Mutating a minibinder against a Paenibacillus C40 family peptidase

The starting design was a 63-residue minibinder that had no reliably predicted position on its target, a C40 family peptidase from Paenibacillus. All structures and binding outcomes described here were computed, not measured.

Target sequence: MKNISLLKQIVKVSTCSAIVWSAITFGAANDNVQAATPASIDLIESSKEYIGTPYLYGAQPGSTSAFDCSSFTQYMFKRFNIWLPRTSAAQASMGKKVEKNALSTGDLVFYKTNGKSISHVAIYAGNNQIIHSASSKGVSIANMNSTYWKNKYVTARRVIK

Starting binder: EVEFIEANLPDDNEAFVAQLRALAKDKKKLKVRDKDTGYTYTYENGKWYEIDPDDPDEEYRII

Predicted complex (target, then binder):
């Protein structure tokens, strides 16, 4: 029934030939496209409460006096019963891969800030913004479309629903 | 005067950070170019950074 209903909808749009966008949308449909969820909104609001917390490379997991990039994501996601591994590189294997054009609030975004390997992780905050613990500013919001972040982007992962 | 070093920095990020810290030991200023990537990193007064060319007021510290 569900699949037949979706198929009828797509066929209906296709037979209305003037709506090529619907056929393209179906062909481009991505299971990873989703609207912000209550949990993802709460995650971002909770993360914003830590803006200004200093950065410390190798910060102790569970500490809130300082974070590194991956200890920040560990701390924030643990509240939602999601236990991320310690390093950004290991976190990049968690959950489901998300294409950049399908990012949703709460997705983990991974960067090669050293130019070579995944070395940074951030949380997508909507509107092309990320929230992260960055070495220069601590917990802060950045524009992911800046030349610096755009050039270092590697992949994204969804672990929260 | 700013010392300039070219090096093949490690691929592993932990080793990469350790190497940069070792190179800057007892220095006030240093520039390091990673020969593998072409990226240049600037050390000054305990901080390592790279400048965003689209926003020169933004300082991207790497450690």
């Amino acid at each position: 029934m569900k699949n037949i209903s979706l198929l009828k909808q797509i066929v209906k749009v296709s037979t209305c030939s003037a709506i090529v966008w619907s056929a393209i949308t179906f062909g481009a449909a991505n299971d990873n496209v989703q609207a912000a969820t209550p949990a993802s909104i709460d995650l971002i609001e909770s993360s914003k409460e830590y803006i200004g917390t200093p950065y410390l490379y190798g910060a102790q997991p569970g500490s809130t006096s300082a974070f590194d990039c991956s200890s920040f994501t560990q701390y924030m996601f643990k509240r939602f019963n999601i236990w991320l591994p310690r390093t950004s590189a290991a976190q990049a294997s968690m959950g489901k891969k998300v294409e950049k054009n399908a990012l949703s609030t709460g997705d983990l975004v991974f960067y090669k800030t050293n130019g070579k390997s995944i070395s940074h992780v951030a949380i997508y905050a909507g509107n092309n913004q990320i929230i992260h613990s960055a070495s220069s500013k601590g917990v802060s919001i950045a524009n992911m479309n800046s030349t610096y972040w755009k050039n270092k982007y590697v992949t994204a992962r969804r672990v929260i629903k | 005067e700013v010392e300039f070093i070219e090096a093949n920095l490690p691929d592993d990020n932990e080793a990469f950070v350790a190497q940069l810290r070792a190179l800057a030991k007892d220095k006030k200023k240093l520039k390091v170019r990673d020969k593998d990537t072409g990226y240049t990193y600037t050390y000054e007064n305990g901080k390592w950074y790279e400048i965003d060319p689209d926003d020169p007021d933004e300082e991207y510290r790497i450690i």

Each mutant was made from the best design at that point, the parent sequence, and compared with it. Mutations were always in the binder, and target residues are identified as such.

1. N13D put an acid in place of an asparagine in helix 1, which had no assignable contacts while the binder's position was uncertain. The mutation was predicted to weaken binding. The mutant had no settled placement either, so contacts could not explain the loss, and N13 stayed.

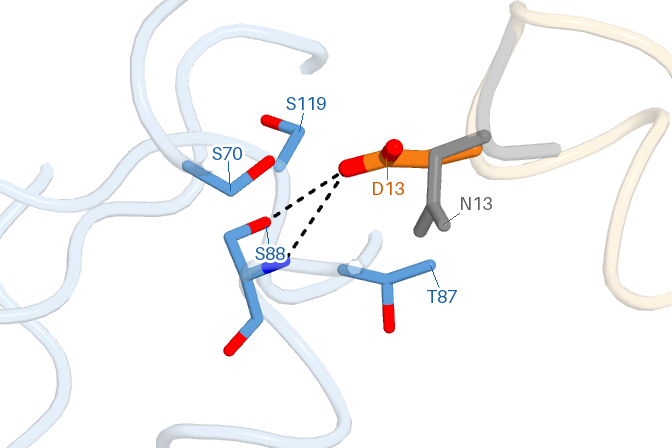
N13D near target S70, T87, S88 and S119, with the old binder laid onto the new pose, the old side chain gray, the new one orange and target residues blue. Dashes in these pictures mark polar contacts in a single prediction; only those that persist from model to model count as bonds in the text.

2. L9D exchanged a hydrophobic loop residue, also without a defined partner, for a small charged one. The modelled interface deteriorated. With the placement still uncertain there was no structural explanation to offer, and the leucine was kept.

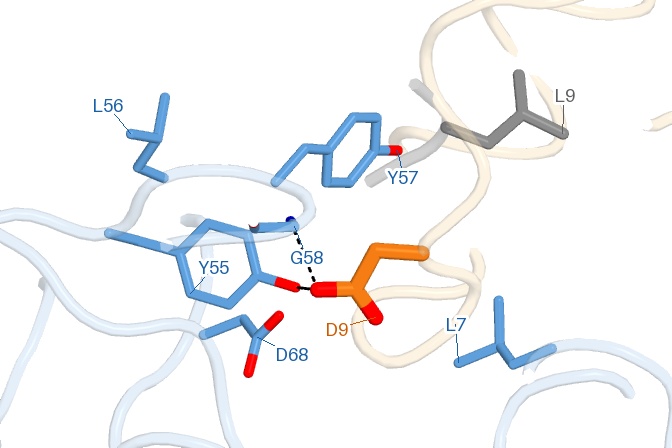
L9D near target Y55, L56, Y57 and D68, with the old binder laid onto the new pose.

3. E58K reversed the charge of a loop glutamate whose contacts were likewise unknown. This was predicted to impair binding. The lysine gave the binder no dependable position, which left the cause open and the starting design as the parent sequence.

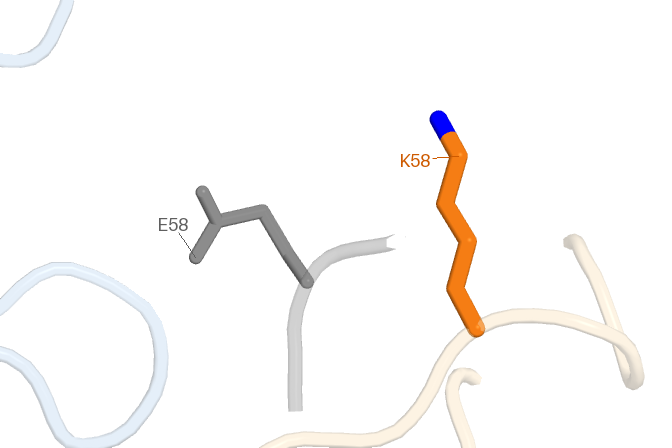
E58K with the old binder laid onto the new pose and no target residue close enough to draw.

4. I62V trimmed one carbon from a strand 5 isoleucine that had no established contacts. The modelled interface improved, and the mutation was carried forward. The binder now took a defined position, with V62 resting against target T113. Valine retains the beta branching that suits a strand, and its smaller size may have allowed a closer approach.

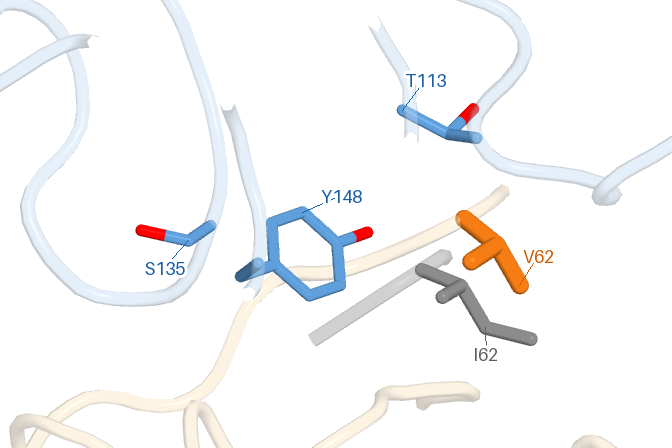
I62V with target T113, S135 and Y148.

5. D34N/D54E neutralized a strand 2 aspartate that formed a salt bridge with target K116, and lengthened a loop aspartate that lay against target T147 and hydrogen-bonded to its side chain and backbone. The modelled interaction got much weaker, and the pair was dropped. The binder lost its defined position. Either removing the charge or overextending the loop acid could have been responsible, since neither was tested alone.

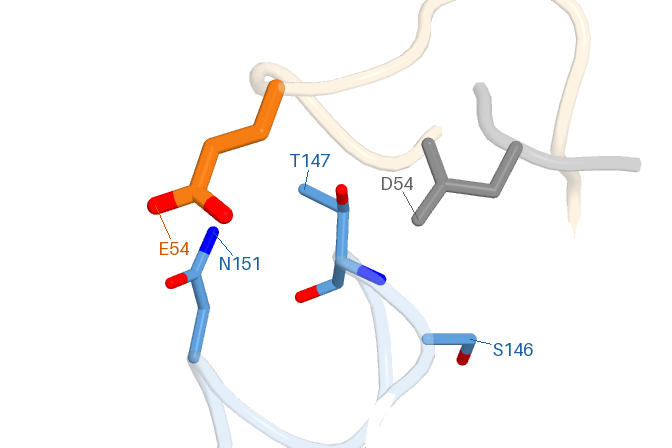
D54E near target S146, T147 and N151, with the mutant laid onto the earlier design's pose.

6. R61S replaced a long, positive strand 5 side chain, which leaned on target Y55 and S135, with a small hydroxyl. It was predicted to strengthen binding greatly and joined the parent sequence. S61 hydrogen-bonded through its backbone to target T113 and Y148, nestled against target H120 and A134, and bonded to the backbone of target S135. Binder E59 gained a salt bridge with target K137, while binder Y41 and D52 gave up contacts. Removing the arginine's bulk probably let the strand settle close enough to use its main chain.

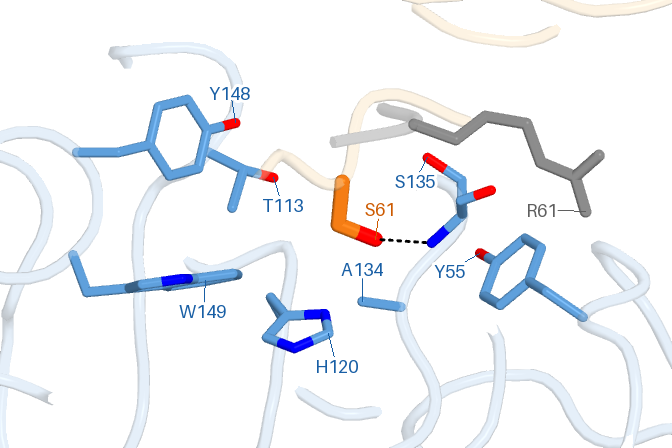
R61S with target Y55, T113, H120, A134, S135 and Y148.

7. D57T/E58N removed neighboring negative charges from a binder loop, where D57 only grazed target S146 and E58 grazed target S136. The modelled interaction got stronger, so both mutations were kept. The T57 backbone hydrogen-bonded to target K137, N58 brushed target S136 and K137, and binder S61 added a hydrogen bond to target H120. A less acidic loop may have seated itself more easily, though neither mutation could be credited separately.

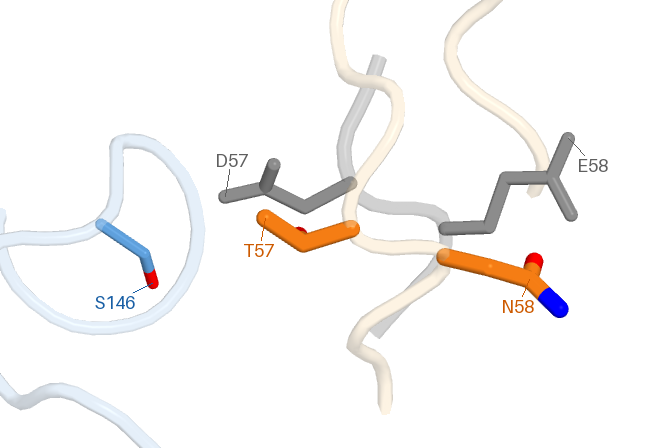
D57T/E58N with target S146.

8. E50N shortened and neutralized a strand 4 glutamate that paired with target K152 and both touched and hydrogen-bonded to target Y148. The mutation was predicted to be highly damaging and was discarded. The binder could no longer be placed reliably. Asparagine cannot form a salt bridge and has less reach, so it probably failed to hold this part of the target.

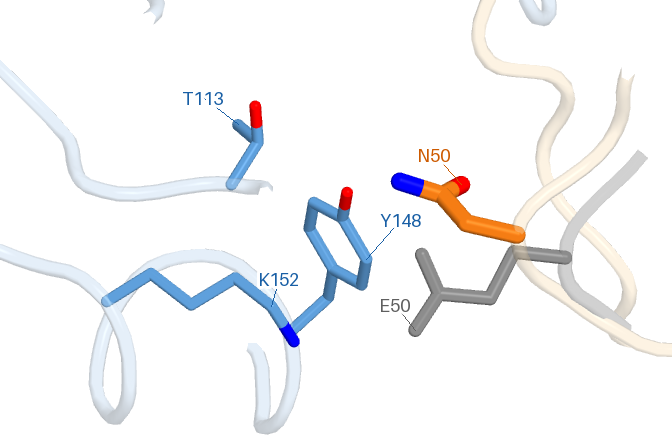
E50N near target T113, Y148 and K152, with the mutant laid onto the earlier design's pose.

9. L9W introduced a large aromatic ring at a loop leucine whose backbone now hydrogen-bonded to target K116. The modelled interface deteriorated sharply, and L9 remained. No dependable arrangement emerged for the mutant. Since aspartate had also fared worse here, leucine's size and hydrophobicity may have supported the loop's shape, although its backbone contact alone did not show this.

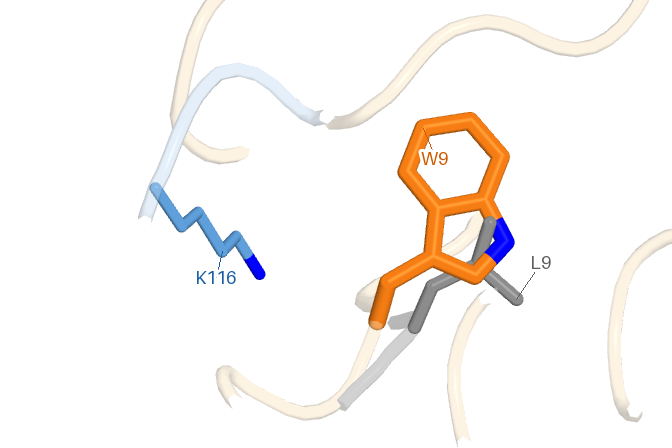
L9W with target K116.

10. Y41H placed a smaller, more polar ring in strand 3, where tyrosine made only glancing contact with target T113 and N114. It was predicted to weaken binding substantially and was not kept. H41 just brushed target T113. Elsewhere, binder T57, E59 and Y60 lost bonds to target S136 and K137, while binder D52 and P53 gained contacts along target S146 to Y148. These distant shifts suggested that tyrosine helped set the binder's orientation.

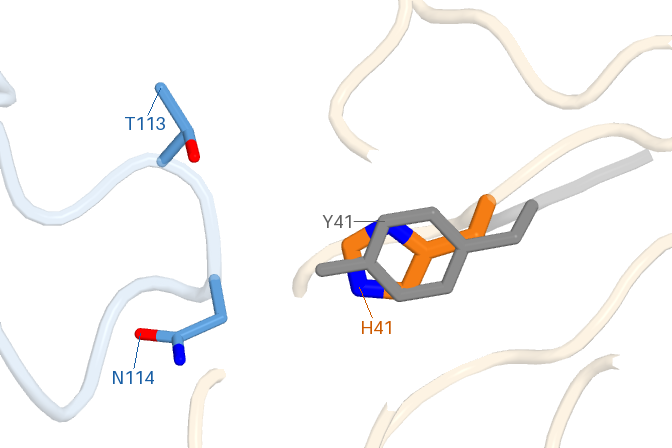
Y41H with target T113 and N114.

11. Y60H made the same exchange in strand 5, where tyrosine lay against target S136 and Y148 and its backbone hydrogen-bonded to that serine. The modelled interaction became far weaker, leaving the parent sequence unchanged. H60 still touched target Y148 but lost its hold on target S136, and the neighboring bonds to target K137 disappeared. The larger ring may have been needed to keep the strand aligned with this target loop.

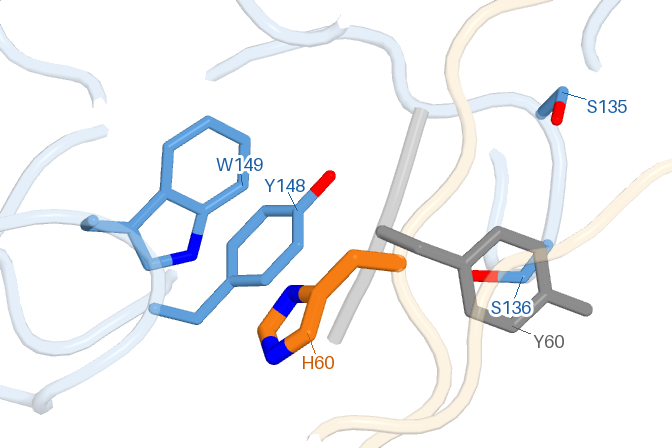
Y60H with target S135, S136, Y148 and W149.

12. Y60L substituted an aliphatic side chain for that same tyrosine beside target S136 and Y148. This was predicted to impair binding severely, so Y60 was retained. Leucine contacted target Y148 and W149, but its backbone no longer bonded to target S136, which engaged binder E59 instead. Together with the histidine result, this suggested that neither hydrophobicity nor a small ring could stand in for tyrosine's shape and hydroxyl.

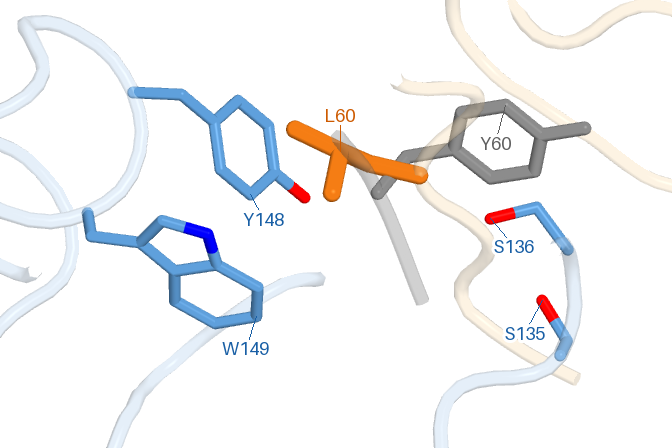
Y60L with target S135, S136, Y148 and W149.

13. D11I turned a loop aspartate, hydrogen-bonded through its backbone to target S117, into a branched hydrophobic residue. The modelled interface deteriorated greatly, and the mutant was set aside. I11 kept the backbone bond and lay against target K116, while binder E59 lost its bonds to target K137 and W149. A negative charge near target K116 may have been worth more than the added nonpolar contact.

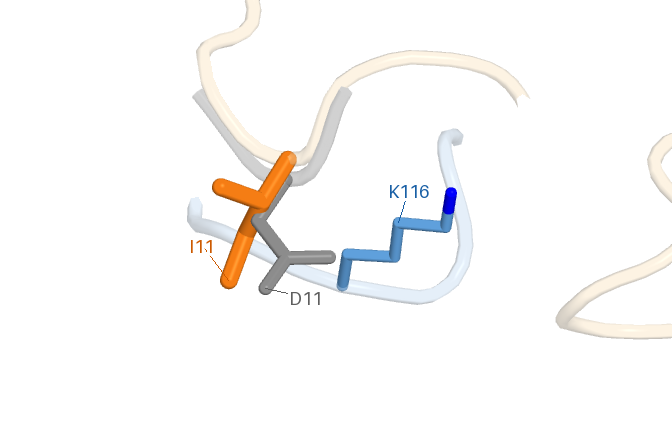
D11I with target K116.

14. E59Y put an aromatic residue in place of the strand 5 glutamate that formed a salt bridge with target K137 and touched and hydrogen-bonded to target W149. It was predicted to be very damaging and went no further. Y59 rested only against target S136, and binder Y60 lost its main-chain pairing with that serine. The bulky, neutral ring probably disturbed the strand while replacing neither polar interaction.

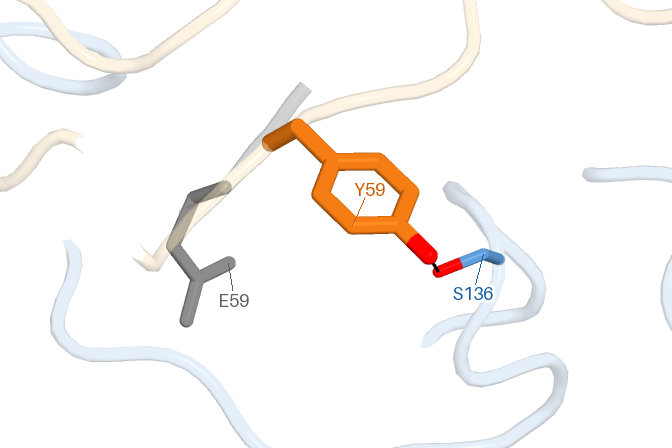
E59Y with target S136, with the old binder laid onto the new pose.

15. T37M/V62H enlarged both a loop threonine that sat against target G115 and K116 and the strand 5 valine whose backbone now bonded to target S135. Together they were predicted to weaken binding greatly, and neither was kept. The binder's placement became uncertain. Either larger side chain might have crowded a close-fitting site, but their effects could not be separated.

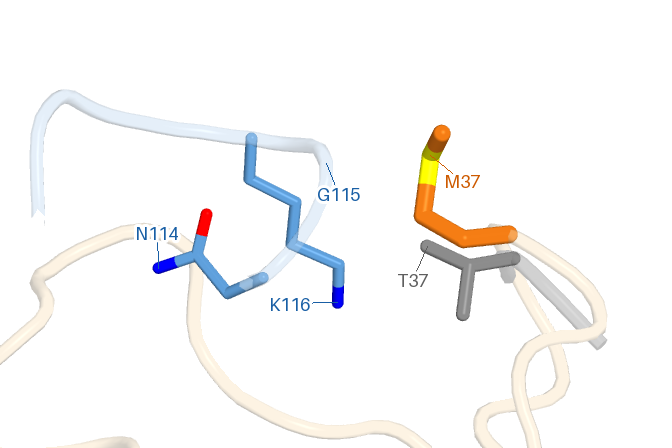
T37M with target N114, G115 and K116.

16. D11L returned to the aspartate whose backbone bonded to target S117, this time with a side chain lacking beta branching. The modelled interaction was much weaker, and D11 stayed. Like isoleucine, leucine preserved the backbone bond and touched target K116, while contacts shifted elsewhere. The shared result pointed to loss of the aspartate, more than branching, as the likely problem.

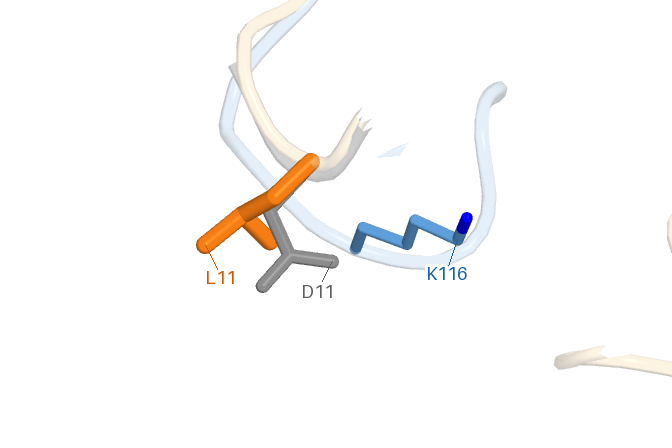
D11L with target K116.

17. N13Q/F16Y lengthened an amide and added a ring hydroxyl in helix 1. N13 had hydrogen-bonded to target N114 and touched target S119, while F16 lay against target N114. The pair was predicted to impair binding heavily and was rejected. No reliable placement remained. Since N13D had also fared worse, asparagine's particular length and neutral amide may have mattered, but the new hydroxyl could equally have contributed.

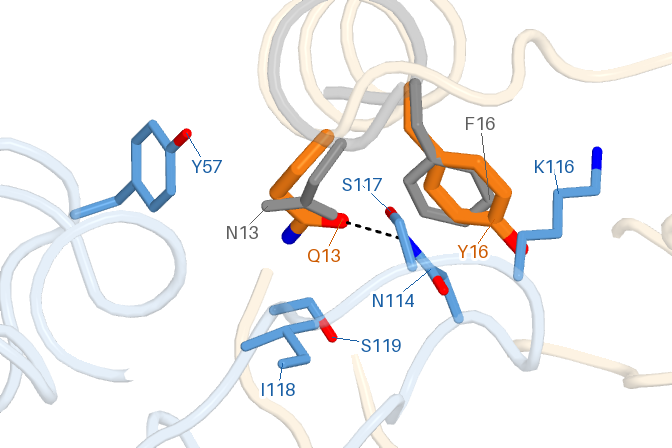
N13Q/F16Y with target Y57, N114, K116, S117, I118 and S119.

18. E50K reversed the charge of the glutamate that engaged target Y148 and K152. The modelled interface deteriorated severely, so E50 was kept. As with asparagine, the binder lost its defined position. Repulsion from target K152 was plausible, but the neutral replacement had failed too, making loss of the carboxylate the simplest common explanation.

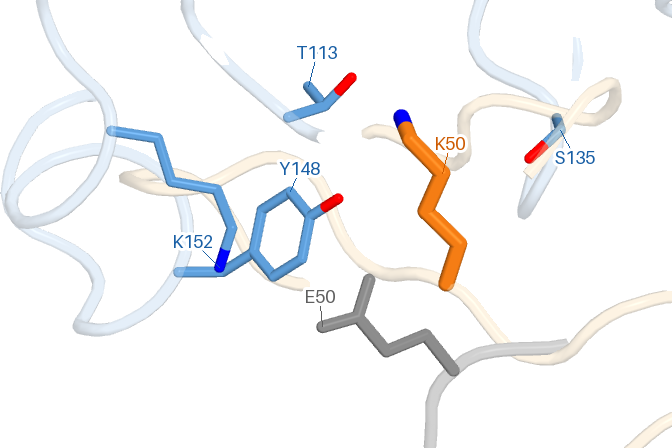
E50K near target T113, S135, Y148 and K152, with the mutant laid onto the earlier design's pose.

19. F16W expanded the helix 1 ring that rested against target N114. The mutation was predicted to be advantageous and was adopted. W16 kept the same partner, binder Y41 gained hydrogen bonds to the backbone of target T113 and N114, and binder P53 met target T147. The broader ring may have adjusted how the binder sat on this loop. The T57 backbone bond and E59 salt bridge to target K137 disappeared here too, so their loss alone probably did not explain the earlier setbacks.

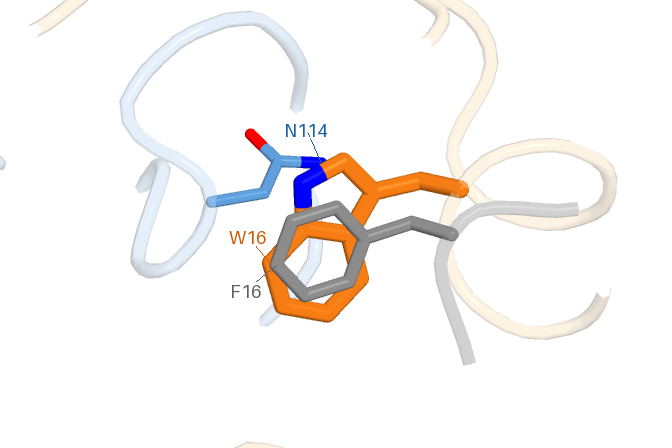
F16W with target N114.

The best design overall carried F16W/D57T/E58N/R61S/I62V. It had a confidently modelled interface and was predicted to bind far better than the starting design.

Final binder: EVEFIEANLPDDNEAWVAQLRALAKDKKKLKVRDKDTGYTYTYENGKWYEIDPDDPTNEYSVI

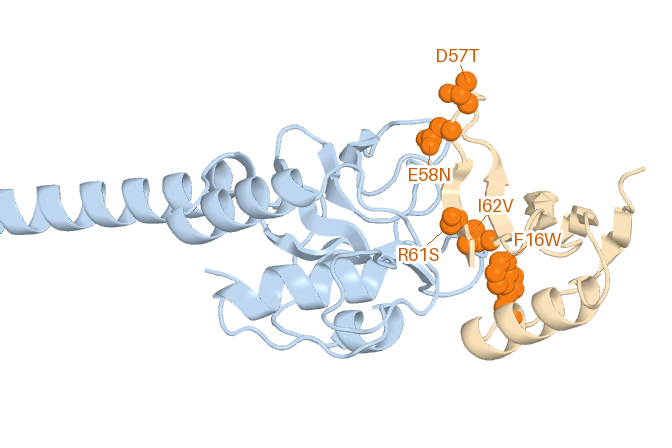
The whole final complex, with the target pale blue, the binder pale orange and side chains that differ from the start as orange spheres.

For this target, the predictions favored a binder strand lying close along target A134 to S136. In the final design, binder E59 and S61 paired main chain to main chain with that stretch, while Y60 fitted against target Y148 and W149. The preferred pattern was glutamate at 59, tyrosine at 60, a small serine at 61 and a compact valine at 62, preceded by neutral polar residues at 57 and 58, which were tested only together.

They also favored acids facing the target's lysines. Binder D11, D34 and D36 surrounded target K116, binder E50 paired with target K152, and binder D55 with target K137, with single mutations supporting the acids at 11 and 50. Around target T113 and N114, the preferred binder residues were asparagine at 13 and large aromatics, tryptophan at 16 and tyrosine at 41.

The predictions argued against removing the acids at binder positions 11, 50 or 59, shrinking the tyrosines at 41 or 60, putting aspartate or tryptophan at 9, and leaving a bulky arginine at 61, where the strand appeared to need room to approach the target.